Side-chain replacements in a minibinder against esterase YqiA

The target was esterase YqiA from Succinivibrionaceae.

Target sequence: MHICYIHGFLSGSAAVKSTILKNYIKENRSDLTFSAPDFPDTPKEAHDALIAYFENLTKKYEKIGLVGSSMGGFFSTLLSGVFGFRAVLLNPCVHPQDYFQNLIGDHVNTVTGERFTLKPQMLDTLKELDASITFNPCKIKVYLQDGDEVLDYKKSLAFYDKSEIVLMHGGCHAFTDFIDIVPEVLDFLENKN

Starting binder sequence: MRRRRSRIRGVDDAAAEAVLAKYDRYLEDDNELVLALVLYLLLRYPGPFTVEIGDRTLESPRR

The predicted pose of the binder on its target:
Amino acid sequence: MHICYIHGFLSGSAAVKSTILKNYIKENRSDLTFSAPDFPDTPKEAHDALIAYFENLTKKYEKIGLVGSSMGGFFSTLLSGVFGFRAVLLNPCVHPQDYFQNLIGDHVNTVTGERFTLKPQMLDTLKELDASITFNPCKIKVYLQDGDEVLDYKKSLAFYDKSEIVLMHGGCHAFTDFIDIVPEVLDFLENKN
Amino acid sequence: MRRRRSRIRGVDDAAAEAVLAKYDRYLEDDNELVLALVLYLLLRYPGPFTVEIGDRTLESPRR
Repeated sequence: MHICYIHGFLSGSAAVKSTILKNYIKENRSDLTFSAPDFPDTPKEAHDALIAYFENLTKKYEKIGLVGSSMGGFFSTLLSGVFGFRAVLLNPCVHPQDYFQNLIGDHVNTVTGERFTLKPQMLDTLKELDASITFNPCKIKVYLQDGDEVLDYKKSLAFYDKSEIVLMHGGCHAFTDFIDIVPEVLDFLENKN
Repeated sequence: MRRRRSRIRGVDDAAAEAVLAKYDRYLEDDNELVLALVLYLLLRYPGPFTVEIGDRTLESPRR
């Protein structure tokens, strides 16, 4: 089975949780393969890059599982619906257009060094992508930390109400103690439970 | 000897300072916590603001 990490907004493929997951697989689950694509922060370009990436990756691997954080959780839900992947979501972003209206303007991704502009028209793109999501709730498992300062975890409780949800007390948006749940995450992606 | 305390400039809000204090001792070592702080500020304050972490300075985007 191939495991793929989907990073969040202003992040990249070498983020902390991606590195934790990669090292765990290398050290404890050498039967699994791992990748983490870099993709743009702008909505259409991110979507198109991820679709193209997985169109190619599905020619190579019969089974693919996703781990998505924040905005990567939004895209992992979308990709689960399009390709049928099982996915684990870590503090996912729900209805991202509601947050991104406050992010209009010029940005620098300090992880990748890329400069980009969020424009008002990109909110319409997010709304269209959000409305297009269809997924099998049995293929999604959601981990929420109620200490998340950035996102309202209650939106995830409502949106993923048919999926398995683990609500953890405390924590933060970055998702503390990710290493402790990695075995459960992999078991879910492999459909072992 | 003593590490420099992290600072926010351009925001006058006790809640923002409380979020900074929550992360302060971790910020030099964990880029995902730095990102979480920056996203918290971006969603609430149109700017301009800066965040100082050790020798780093992060500036809010232009709008």

None of these binders was made or assayed; all structures and binding effects were predicted.

The first mutant combined L35A and R62A. Binder L35, in helix 2, had packed against target L10 and S11, while loop residue R62 shared a backbone hydrogen bond with target D106. Per the model, binding moved upward relative to the starting design, and this mutant became the incumbent. A35 retained target L10, A62 made no steady contact, and binder N31 gained packing on target A15 and hydrogen bonds to the A14 and V16 backbone. The smaller residue at 35 may have let the helix settle closer, although neither replacement was tested alone.

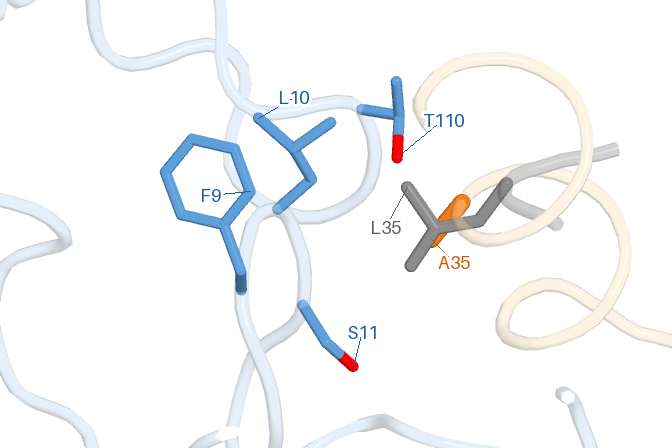
L35A near target L10 and S11, with the old side chain gray, the new one orange and target residues blue. Each close-up shows one of several predicted models, with close polar atoms joined by dashes; the description keeps to bonds found in a majority of the models.

D29Y and L43H altered a binder loop residue that grazed target V16 and a helix 2 leucine that lay against target L103. With this pair, the binder ended up binding worse in the prediction. Y29 remained marginal, and H43 contacted target Y99 and L103. A polar imidazole may have suited this hydrophobic patch less well than leucine.

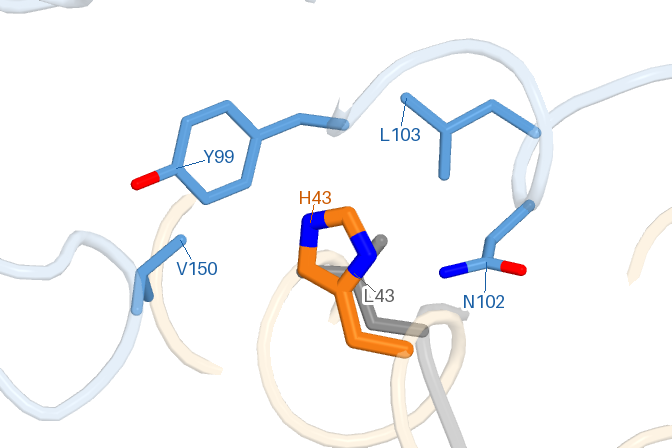
L43H beside target Y99 and L103.

K22E was paired with R56I. Binder K22, in helix 1, had brushed target G147, and R56, in strand 3, had hydrogen-bonded to the backbone of target T110. Predicted binding by this mutant trailed that of the incumbent. Neither new residue held a steady contact. Loss of the arginine bond was one plausible cause, and repulsion between E22 and nearby target E149 another.

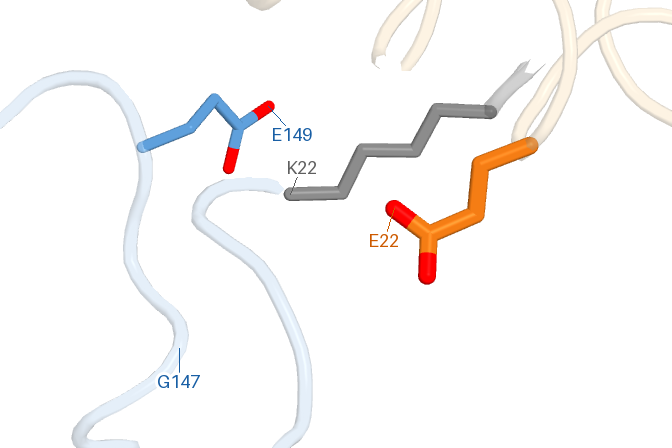
K22E near target G147 and E149.

E32F and L43Y both fell in helix 2. Binder E32 had formed a salt bridge with target K17, hydrogen bonds to Y5 and the V16 and K17 backbone, and packing with A15 and K17; binder L43 had touched target L103. Modelled binding moved sharply downward from the incumbent. The binder could not be placed reliably, so new contacts were unknown, but phenylalanine presumably could not sustain the glutamate's polar network.

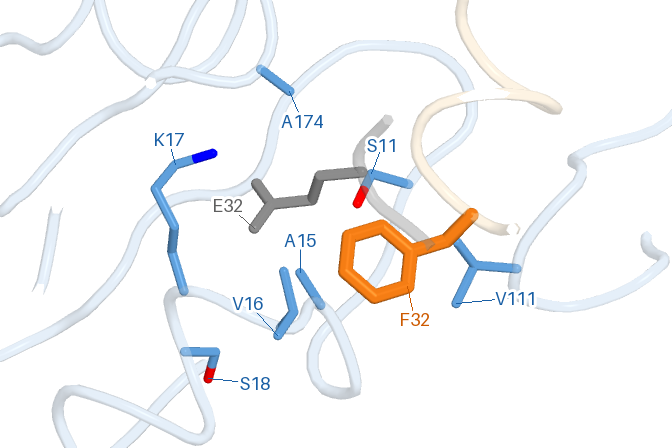
E32F laid onto the incumbent's pose, near target A15, V16 and K17.

The next mutant carried N31R and L42Q. Binder N31 had bonded to the backbone of target A14 and V16 and touched A15 and V111, while binder L42 rested on target H107. The design ended up with far weaker predicted binding. R31 kept only target V111, although Q42 gained a hydrogen bond to target H107 and binder K22 one to the target G147 backbone. These probably failed to offset the bonds lost with the short asparagine.

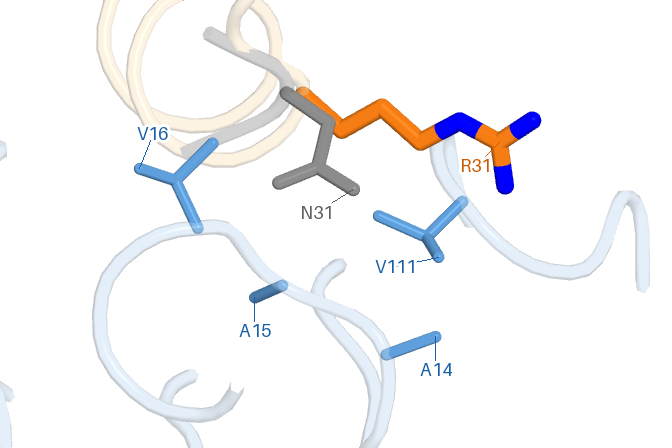
N31R among target A14, A15, V16 and V111.

L43A and R56L replaced the binder side chains that met target L103 and the T110 backbone, respectively. Computed binding fell far behind that of the incumbent, and no dependable pose emerged. Trimming a hydrophobic contact while removing a hydrogen bond may have loosened two attachments at once.

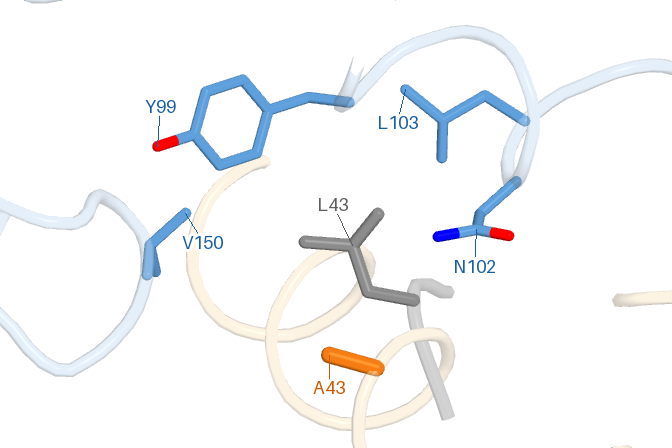
L43A near target Y99, N102 and L103.

D30Q and R44Y changed a binder loop aspartate lying against target V16 and a helix 2 arginine that skimmed target E149. According to the model, binding shifted downward relative to the incumbent. Y44 packed on target V150 and bonded to its backbone, and binder K22 engaged target G147 and C172. However, Q30 lost its contact, binder N31 released target A15 and V16, and binder R56 released target T110. Gains on one side of the site may have come at the other's expense.

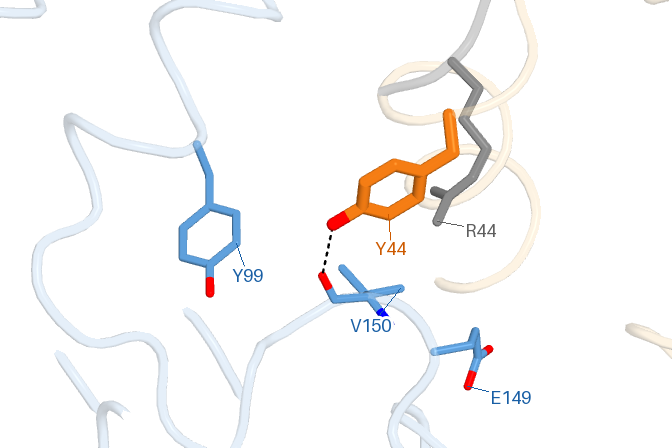
R44Y beside target Y99, E149 and V150.

L39F and L43F enlarged two helix 2 leucines, the first in contact with target F9, L103 and V150, the second with L103. Here the binder was predicted to end up binding much worse. Its placement was uncertain; two rigid rings one helical turn apart may have overfilled the hydrophobic patch.

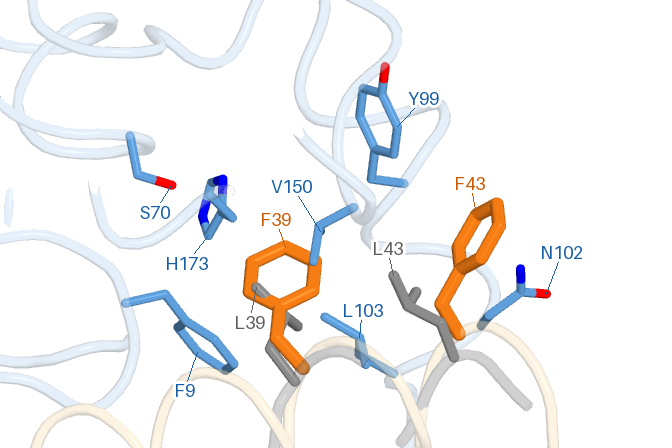
L39F and L43F among target F9, Y99, L103 and V150.

Y40K accompanied R56N. Binder Y40, in helix 2, had leaned on target E149, and R56 had bonded to the target T110 backbone. Predicted binding lagged far behind that of the incumbent, with no reliable pose. Although lysine could in principle pair with target E149, the lost aromatic packing, the shorter reach at 56, or both may have mattered more.

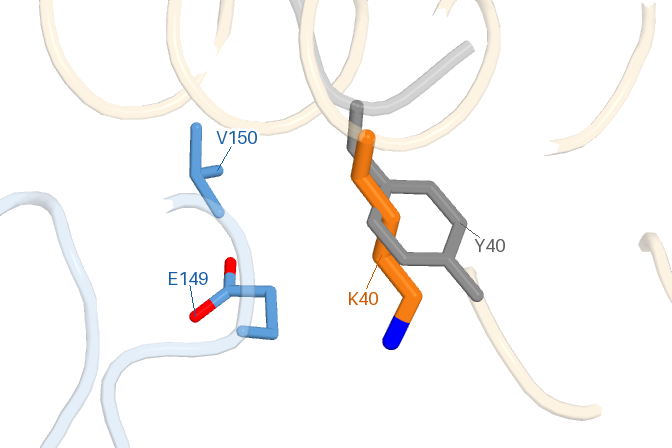
Y40K near target E149 and V150.

R56M and L58M both lay in binder strand 3, where R56 bonded to the target T110 backbone and L58 only grazed that residue. In the model, binding declined from the incumbent's level. M58 packed against target T110, but M56 made no steady contact and binder N31 lost target A15. Added nonpolar contact apparently did not make up for the hydrogen bond.

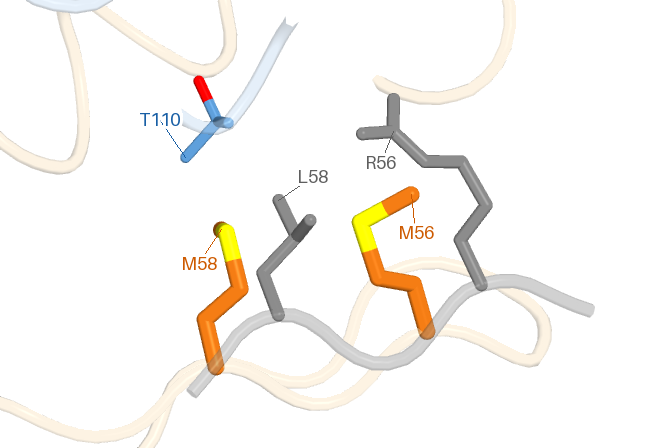
R56M and L58M beside target T110.

Y23F and D30A came next. Binder Y23, in helix 1, had both packed on and hydrogen-bonded to target E149, and D30 had touched target V16. This pair left the binder with much poorer computed binding and no trustworthy placement. Phenylalanine lacks the hydroxyl that can donate a hydrogen bond to a carboxylate, a likely cost, though inseparable from that of D30A.

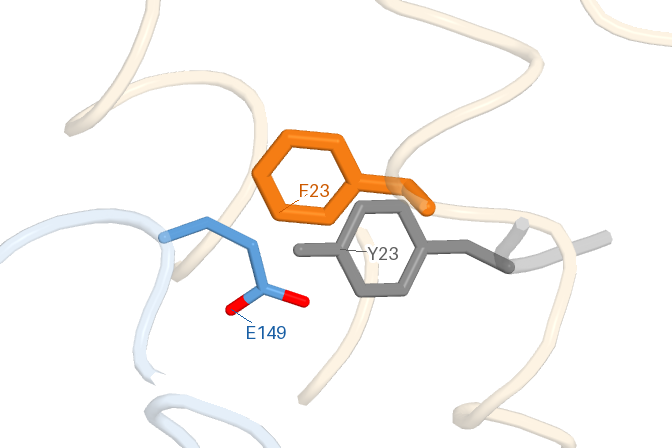
Y23F beside target E149.

Y40H and L42F replaced binder residues resting on target E149 and H107, respectively. Modelled binding trailed that of the incumbent by a wide margin. H40 still packed on target E149 and added a bond to its backbone, while F42 reached both target L103 and H107. These contacts did not explain the decline.

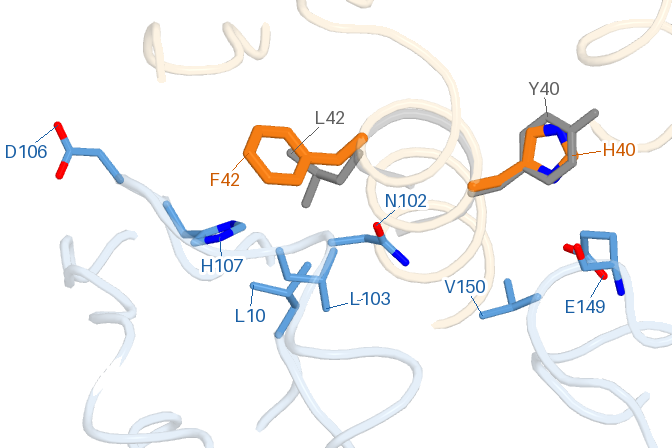
Y40H and L42F near target L103, H107 and E149.

E32W and L33Q altered the binder glutamate bonded to target Y5, V16 and K17 and the adjacent leucine, which touched target A174. Per the model, binding dropped steeply relative to the incumbent. The complex could not be modelled with confidence. As with E32F, a bulky aromatic probably disrupted the carboxylate's network, although L33Q may have contributed.

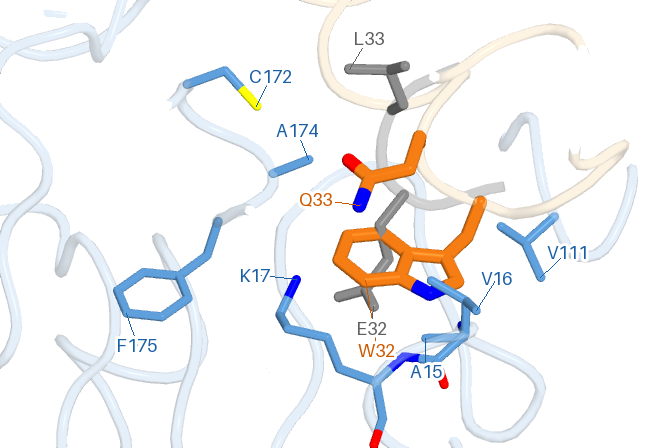
E32W and L33Q laid onto the incumbent's pose, near target V16, K17 and A174.

A36Q was combined with P61V. Binder A36, in helix 2, had sat against target H173, and loop residue P61 against target D106. The binder came out with weaker predicted binding. Both contacts persisted and Q36 also reached target A174, so the contacts offered no clear cause. Crowding at 36 or a more flexible loop remained possibilities.

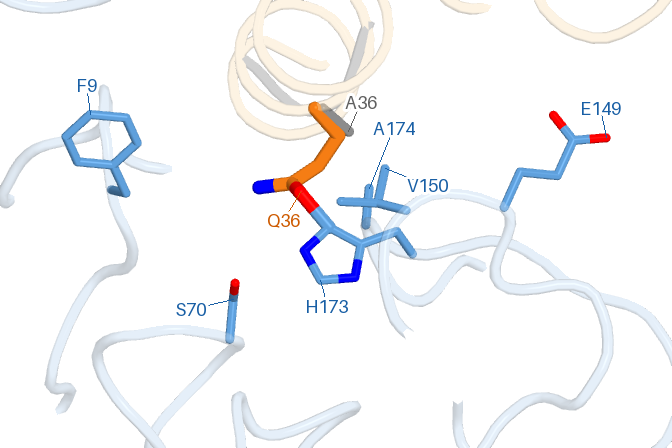
A36Q near target H173 and A174.

L39V and L42K changed the binder leucine that contacted target F9, L103 and V150 and the one that lay on target H107. Predicted binding surpassed that of the incumbent, and both replacements were carried forward alongside L35A and R62A. V39 packed on target F9 and L10, while K42 both packed on and hydrogen-bonded to target H107. Compact valine may have fitted better, and lysine may have helped by combining packing with a polar bond, where glutamine had supplied only the bond. Their separate contributions were unresolved.

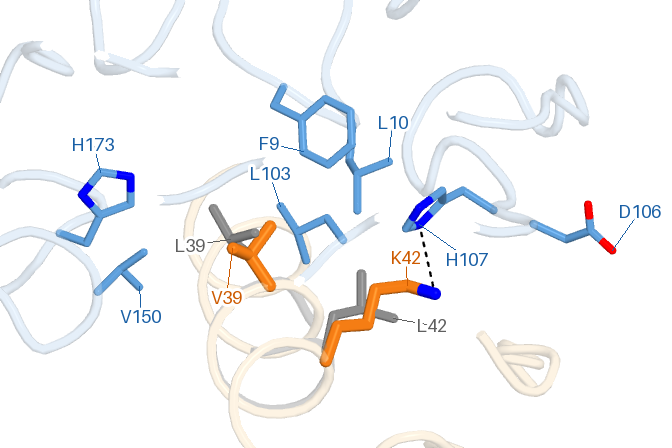
L39V and L42K among target F9, L10, L103 and H107.

D24E and L33A were made on this new incumbent. Binder D24, in helix 1, had no steady target contact, and L33 had packed on target A174. With these replacements, the binder ended up binding better in the model, and both were kept. E24 stayed off the interface and A33 only brushed target A174, but binder K22 gained a salt bridge with target E149, a bond to the G147 backbone and packing on C172. The benefit was probably indirect, perhaps through a closer approach of helix 1.

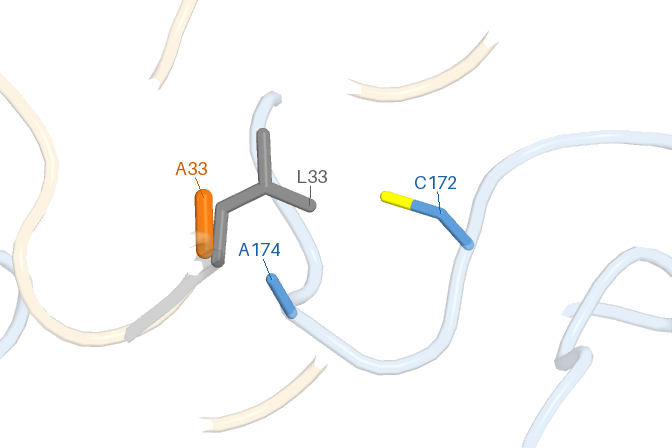
L33A near target C172 and A174.

This mutant was the best overall, with predicted binding far better than that of the starting design. It carried D24E, L33A, L35A, L39V, L42K and R62A.

Final binder sequence: MRRRRSRIRGVDDAAAEAVLAKYERYLEDDNEAVAALVVYLKLRYPGPFTVEIGDRTLESPAR

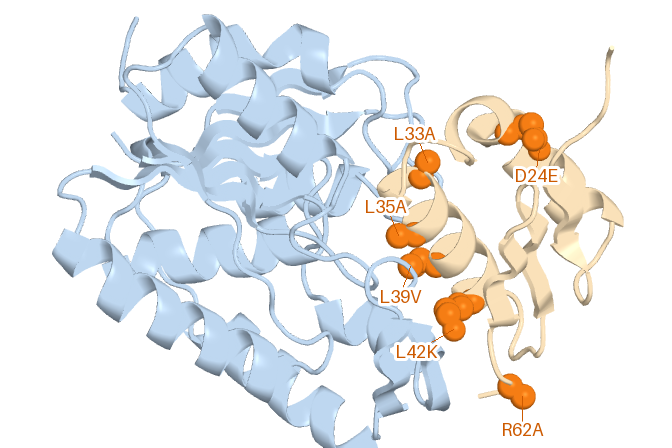
The final complex, with the target pale blue, the binder pale orange and side chains that differ from the start as orange spheres.

Because replacements came in pairs, the preferences at single positions were inferences. The predictions favored a binder whose helix 2 began with a short amide and a carboxylate, N31 and E32, bonded to the target segment from A14 to K17. Further along, they favored small or compact nonpolar residues: alanine at 33, 35 and 36 near target A174, L10 and H173, valine at 39 against target F9 and L10, and leucine at 43 against target L103. Target E149 was best met by binder K22, Y23 and Y40, which supplied a positive charge, a hydroxyl and aromatic packing. Long hydrogen-bond donors were preferred at 42, for target H107, and at 56, for the target T110 backbone.

The predictions disfavored mutants with aromatic rings at binder positions 32, 39 or 43, alanine at 43, longer side chains at 31 or 36, an acid at 22, or loss of Y23, D30, Y40 or R56. Overall, they favored modest bulk along the middle of helix 2, with the surrounding polar anchors left intact.